# Redesigning a nanobody against a DUF4145 domain-containing protein

The target, a DUF4145 domain-containing protein: MDKPFLINAAKNLANSNQPAPSTYVSILEFLRIYAGEKSSFYKQVNNFKNSHEHNAALAKMILKGFITFLENGLTDGISIERKAQMDVVSDILEQANQLLDTKGVHSAAACVLIGASLEEFLRNWVEDKNLDLGNLKPGIDTYTKILKEAELITKQDFKDITSWAGLRNHAAHGEWDLVCDKSKISLMLQGVNLFLRKYST

The starting nanobody binder, numbered sequentially rather than by antibody convention: EVQLVESGGGLVQAGESLRLSCAASGSIDDYSLVGWYRQPPGKQREGVAAIFGESDTSYAESVKGRFAISKANAKNTVYLQMNSLRPEDTAVYYCKVASDSDEYWGQGTQVTVSS

Computed backbone of the complex, before any changes:
């Protein structure tokens, strides 16, 4: 598949006017094929447990984050330099910041996008250090535990990431009435940005 | 995998208090979300209170200021202190723990608040 053609197809899908169930399924299948079943992009969308409309809206936001990876050539499953990885993660986090400032968009959308960015950063870090997952399932909790046991992050980092993972899981599972309110998600975004900056060298 | 058993439910009068407990068969430190949910008669299950990570809490608007969630990691137990109970708090209360891809639920405990 020609990469410019793939990027254009992803952009058209992200801006689709199709009914919500069709939109969700199309994005999920697109991510399964082109991001891979092990990617945080696919896994996040596959785990959404919201209304059809909310699932479609969240799926579009995740797909937009994946388009950024496609545009920067970061989807080949090859280890990337941390600086290039950080530039892409920072761009995705800026998208999350813009969502928080957008009227009519629930903060859950920004929350899932921040979570996806954090998960990809942690996954790449675990891979760069050749740390073994063993029999553990991939995910923020697993990567964070592995990094903590390897003494690559502090006890405070572990606590912070665990809290952010909880907020993301809540948003992904449709528990919006227990609410990731805008101020909580803004603090999450600030915290994630500081965490990434701490470990960007 | 973890099993969750709720206790502390019962029949109380409006204005009274109850404390629910949720005993886990294993460590709850491994989960990024622990919470309480309820299903009122004839309605869908709804969120009541949650702890994200160590101590970051959130509450449904209808229970803010009246309910308090806490956990004791050493006892693998989650609590819900319910004060100033109202008849509309009548429901089966469920405990939940969750990580990225897994969630586990208890079987529930009945809370009935009479006027």

All structures and binding changes here are computed predictions, unconfirmed by measurement.

## Alanine in place of Gly53, asparagine in place of Asp56, phenylalanine in place of Tyr59

Problem: The binder's Asp56 hydrogen-bonds to target Ser163 and forms a salt bridge with Lys184. Also in CDR2, Gly53 grazes target Thr162 and Ser163, and Tyr59 grazes target Leu178. Is this mutant a gain, a loss or neutral for binding?

Solution: A predicted loss, with no reliable pose. Position 53 may have little room, but no replacement can be singled out.

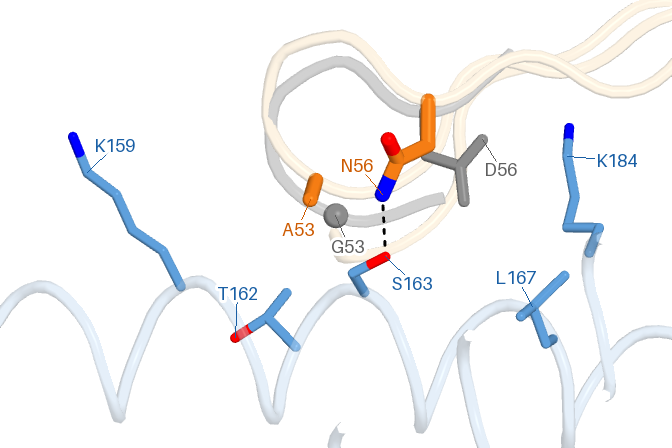
Asn56 and Ala53 near target Ser163 and Lys184, with old side chains gray, new ones orange and target residues blue. Each close-up shows one of several predicted models, with close polar atoms joined by dashes; the description keeps to bonds found in a majority of the models.

## Serine in place of Thr57, leucine in place of Asp100

Problem: Thr57's backbone bonds to target Lys184. In CDR3, Asp100 bonds to the target's Ile140 and Asp141 backbone and pairs with Arg168, close to acidic Glu119 and Asp141. Would you expect a gain or a loss?

Solution: Seemingly a loss, and the modelled placement is uncertain. Leucine cannot make side-chain hydrogen bonds, which may matter in this polar site.

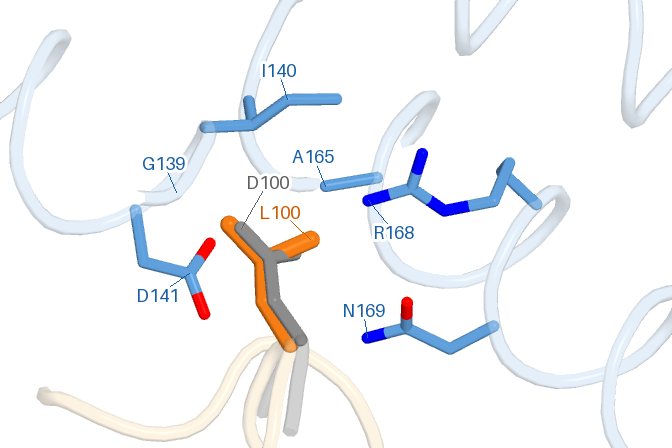
Leu100, laid onto the parent's pose, near target Asp141 and Arg168.

## Tyrosine in place of Asp56, glutamine in place of Thr57 and Glu103

Problem: Asp56 bonds to target Ser163 and, like Thr57, to target Lys184. CDR3's Glu103 pairs with target Lys49. Is binding increased, decreased or unchanged?

Solution: Decreased, in the prediction. No dependable pose emerges to explain why.

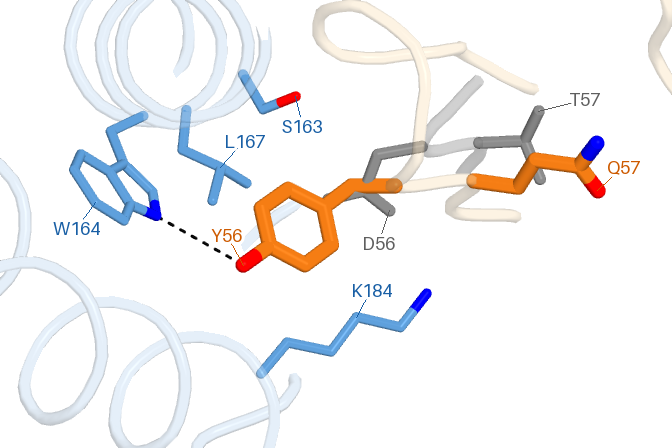
Tyr56 and Gln57 near target Ser163 and Lys184.

## Asparagine in place of Ser32 and Ser99

Problem: CDR1's Ser32 rests against target Thr162 and Ala165, while Ser99's backbone bonds to target Asn169. How would binding shift?

Solution: It is predicted to strengthen, and this mutant becomes the parent sequence. Asn32 adds contact with target Gly166 and a hydrogen bond to Asn169, while the binder's Asn99 keeps the backbone bond. Asp100 also bonds to target Asn169 and escapes Glu119's like charge. The richer polar network probably helps.

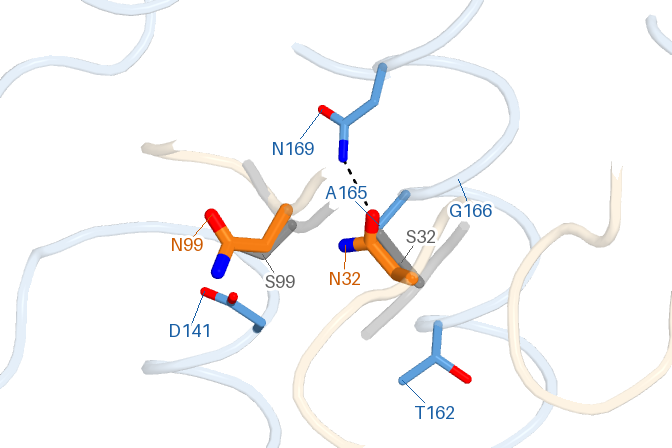
Asn32 and Asn99 near target Gly166 and Asn169.

## Glycine in place of Ser58, glutamine in place of Asn99, asparagine in place of Ser101

Problem: Ser58 bonds to target Leu178's backbone, Asn99's backbone bonds to target Asn169, and Ser101 leans on target Lys137. How does recognition change?

Solution: Predicted recognition worsens, leaving no trustworthy pose. Losing Ser58's hydroxyl is one possible cause.

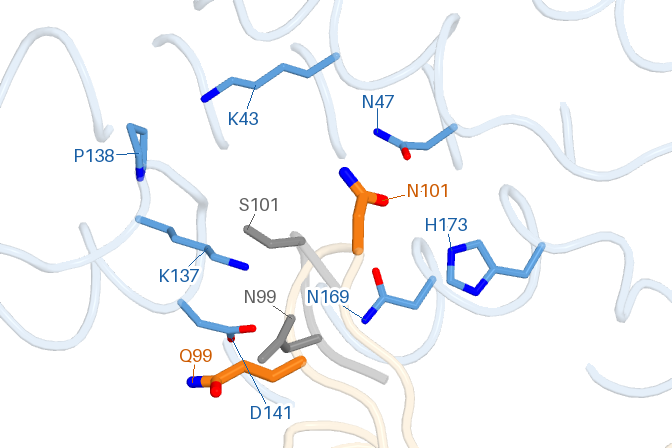
Asn101 and Gln99 near target Lys137 and Asn169.

## Serine in place of Leu33, isoleucine in place of Asp56, lysine in place of Thr57

Problem: CDR1's Leu33 lies against target His170. Asp56 bonds to target Ser163 and Lys184, and Thr57's backbone bonds to the same lysine. Does this mutant bind better?

Solution: Yes, far better by prediction, and it becomes the parent sequence. Ser33 only brushes target His170, Ile56 packs against target Ser163, and Lys57 keeps the backbone bond. Framework Tyr37 gains contact with target Leu178, and Phe52 a backbone bond to target Ser163. Better seating may outweigh the loss of the salt bridge and of Asn32's bond to target Asn169.

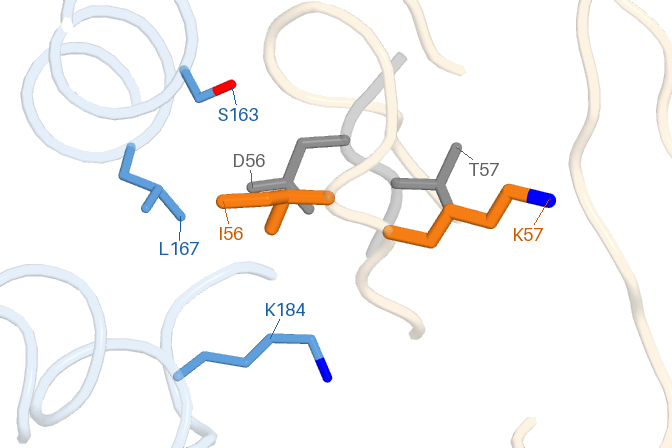
Ile56 and Lys57 near target Ser163, Leu167 and Lys184.

## Phenylalanine in place of Tyr31 and Ser101, aspartate in place of Glu54

Problem: Tyr31 skims target Thr162, Ser101 skims target Lys137, and Glu54 rests on target Lys159. Gain, loss or neutral?

Solution: A computed gain, and all three replacements carry forward. Phe31 and Asp54 make only light contact, whereas Phe101 lies against target Lys137 and Pro138. Its ring plausibly suits the hydrocarbon parts of that loop.

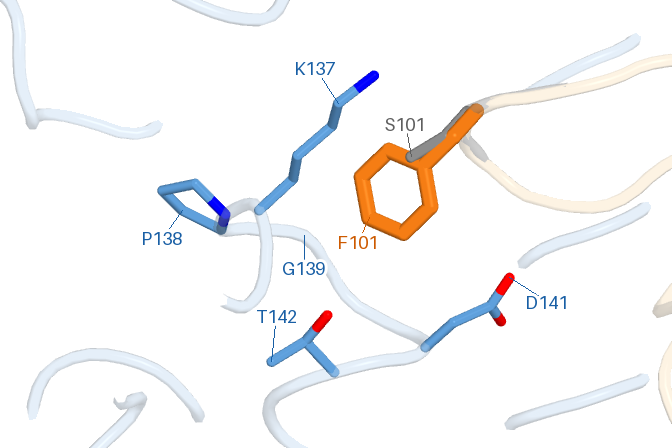
Phe101 near target Lys137 and Pro138.

## Leucine in place of Ile56, asparagine in place of Tyr59

Problem: Ile56 now contacts target Ser163 and Lys184, while Tyr59 hardly reaches target Asp177 and Leu178. Is this a gain or a loss, in your view?

Solution: Seemingly neither: the prediction is a wash, so the parent sequence stays. Leu56 adds contact with target Leu167, Asn59 remains peripheral, and Ser58 loses packing against target Leu178. These changes may cancel.

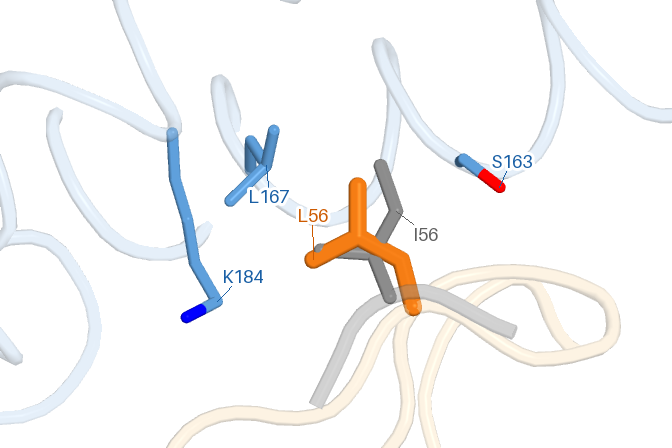
Leu56 near target Ser163, Leu167 and Lys184.

## Valine in place of Asn32, threonine in place of Ile56, tyrosine in place of Phe101

Problem: Asn32 now bonds to target Asp141 and touches Thr162, Ala165 and Gly166. The binder's Ile56 meets target Ser163 and Lys184, and its Phe101 covers target Lys137 and Pro138. Does binding increase, decrease or hold?

Solution: Predicted binding decreases sharply, without a credible pose. Valine cannot reproduce Asn32's side-chain hydrogen bond, though the other replacements may contribute.

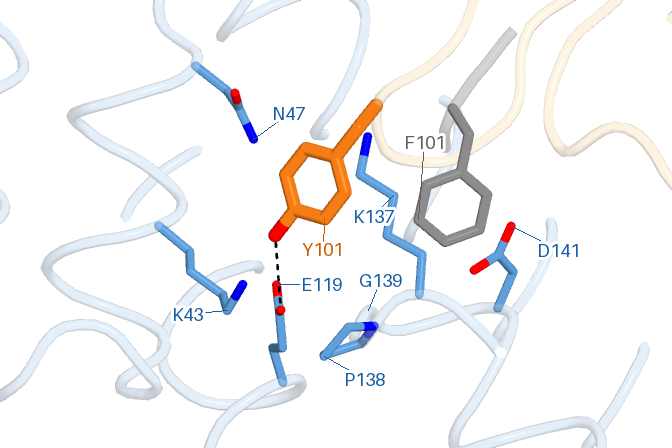
Tyr101 near target Lys137 and Pro138.

## Leucine in place of Phe52, arginine in place of Asp100

Problem: CDR2's Phe52 spans the target helix at Ser163, Gly166, Leu167 and His170. The binder's Asp100 bonds to target Ile140, Asp141 and Asn169. How would binding shift?

Solution: It is expected to weaken greatly, and no pose is convincing. Leucine may cover the helix poorly, and arginine may be too long for its site.

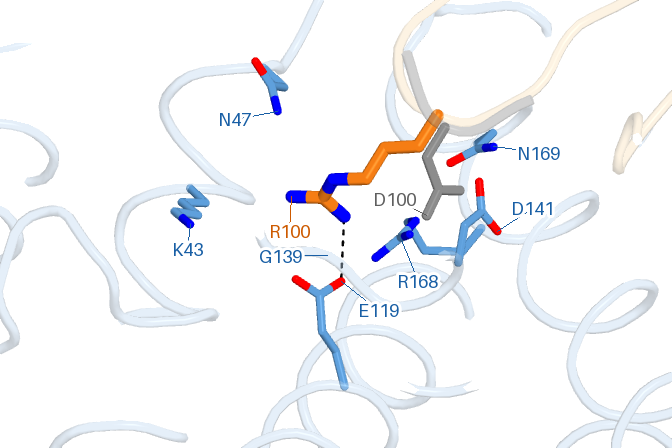
Arg100 near target Asp141, Arg168 and Asn169.

## Aspartate in place of Ser33, histidine in place of Phe52, leucine in place of Tyr59

Problem: Ser33 brushes target His170, Phe52 covers the helix around target Gly166, and Tyr59 skims target Asp177 and Leu178. How is recognition altered?

Solution: Modelled recognition worsens greatly. Asp33 and His52 both hydrogen-bond to target His170, but the binder's Tyr37 loses its own bond there. Asp33 also approaches target Glu175, so charge repulsion may add to the cost of a more polar ring.

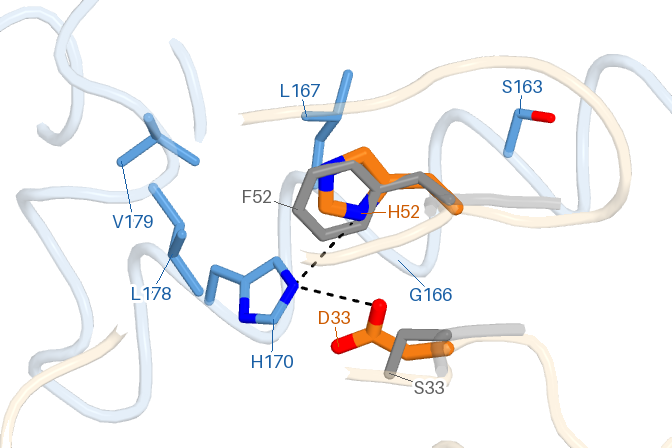
His52 and Asp33 near target Gly166 and His170.

## Phenylalanine in place of Tyr59, histidine in place of Lys96

Problem: Tyr59 grazes target Asp177 and Leu178, and CDR3's Lys96 forms a salt bridge with target Glu175. Does this mutant bind better?

Solution: No, it is predicted to bind worse. Phe59 stays marginal, His96 finds no lasting contact, and Tyr37 loses packing against target Leu178. The missing salt bridge is the likeliest cause, since histidine is shorter and mostly uncharged.

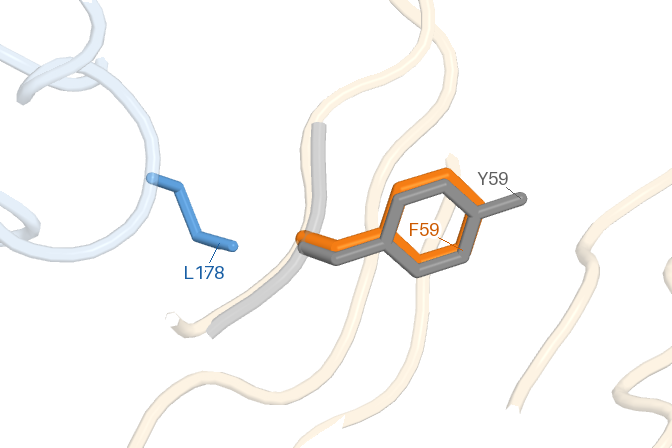
Phe59 near target Leu178.

## Threonine in place of Asn99, serine in place of Asp100

Problem: Asn99 now only skims target Asp141 and Asn169. Asp100 bonds to both and to target Ile140, but sits near Asp141's negative charge. Gain, loss or neutral?

Solution: A predicted gain, giving a new parent sequence. Thr99 stays marginal, Ser100 hydrogen-bonds to target Asp141 and Asn169, and Asn32 regains its bond to target Asn169. Serine probably preserves polar contact while removing repulsion.

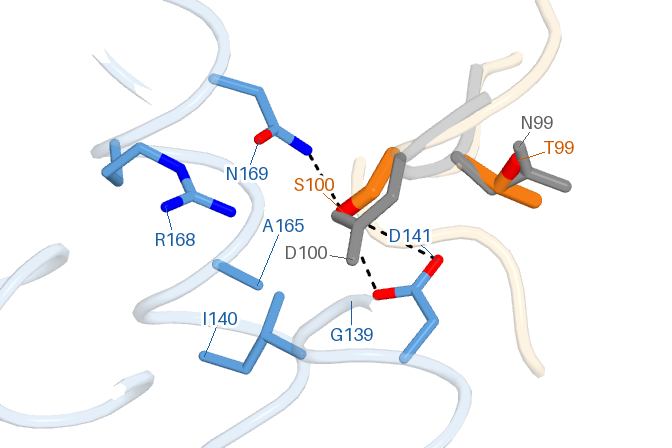
Ser100 and Thr99 near target Asp141 and Asn169.

## Tryptophan in place of Phe52, tyrosine in place of Phe101

Problem: Phe52 lies along the target helix from Ser163 to His170, and Phe101 along the target loop from Lys137 to Gly139. Would you call this a gain or a loss?

Solution: Seemingly a large loss, as computed. Trp52 reaches target Val179 and bonds to His170, while the binder's Tyr101 bonds to target Lys137, Gly139 and Thr142. These added contacts do not explain the result, though Tyr37's lost bond to target His170 might.

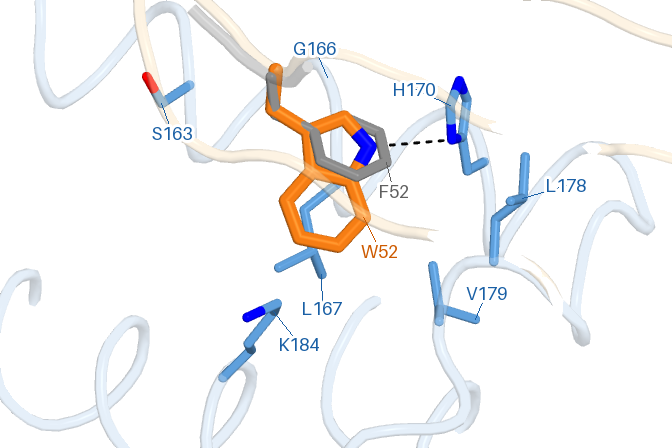
Trp52 near target His170 and Val179.

## Asparagine in place of Gly53, tryptophan in place of Lys57

Problem: Gly53 lightly touches target Thr162 and Ser163, and Lys57 just reaches target Lys184. Is binding increased, decreased or unchanged?

Solution: Greatly decreased, by prediction, with no well-defined pose. Both mutants that give position 53 a side chain fare poorly, hinting at crowding, though neither isolates it.

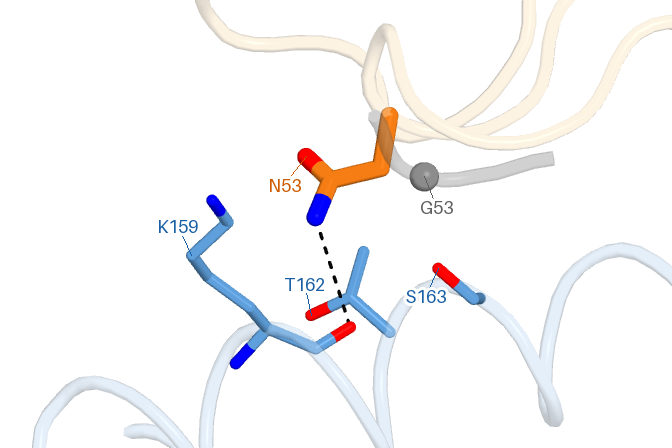
Asn53 near target Lys159, Thr162 and Ser163.

## Threonine in place of Ser33, valine in place of Phe52, phenylalanine in place of Tyr59

Problem: Phe52 covers the target helix as far as His170, which the binder's Ser33 grazes. Tyr59 skims target Asp177 and Leu178. How would binding shift?

Solution: It is predicted to weaken markedly. Thr33 and Phe59 make only glancing contacts. Val52 misses target His170 and loses the backbone bond to Ser163. Tyr37's bond to target His170 and Asn32's to target Asn169 also vanish, suggesting valine is too small to seat the binder.

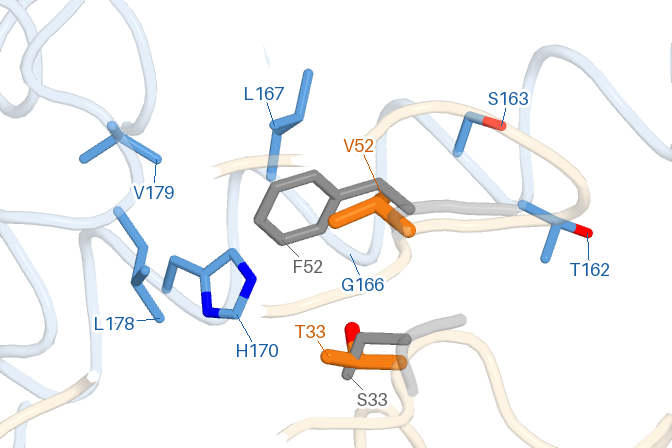
Val52 and Thr33 near target Gly166 and His170.

## What this target wants

The best design, predicted to bind far better than the start, is the mutant that introduces Thr99 and Ser100: EVQLVESGGGLVQAGESLRLSCAASGSIDDFNSVGWYRQPPGKQREGVAAIFGDSIKSYAESVKGRFAISKANAKNTVYLQMNSLRPEDTAVYYCKVATSFDEYWGQGTQVTVSS

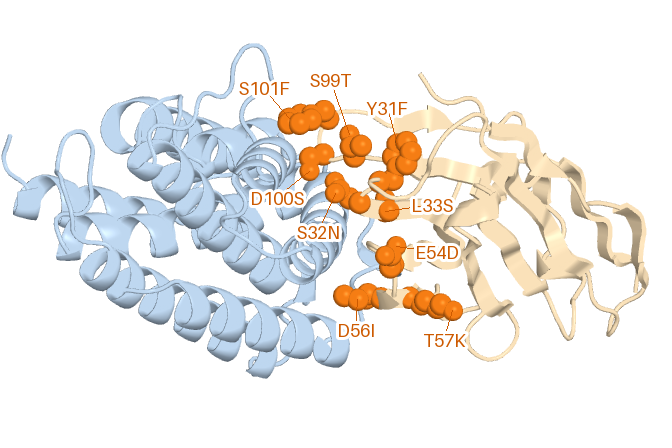
The final complex, with the target pale blue, the binder pale orange and side chains that differ from the start as orange spheres.

The predictions favor phenylalanine at binder position 52, against the helix around target Gly166, and at 101, against the loop around target Pro138. At 56, they favor aliphatic isoleucine or leucine beside target Ser163.

Compact, neutral hydrogen bonders, Asn32 and Ser100, suit target Asp141 and Asn169. The favored design also keeps Tyr37 bonded to target His170 and Glu175, and Ser58 to target Leu178's backbone. Salt bridges link Lys96 to target Glu175 and Asp54 to target Lys159.

The predictions discourage replacing the binder's Phe52, Gly53 or Lys96, and placing bulky residues at 100, aspartate at 33 or tyrosine at 101. These are inferences from combined replacements, but every mutant seen to lose Tyr37's bond to target His170 fares far worse, even when it gains other contacts.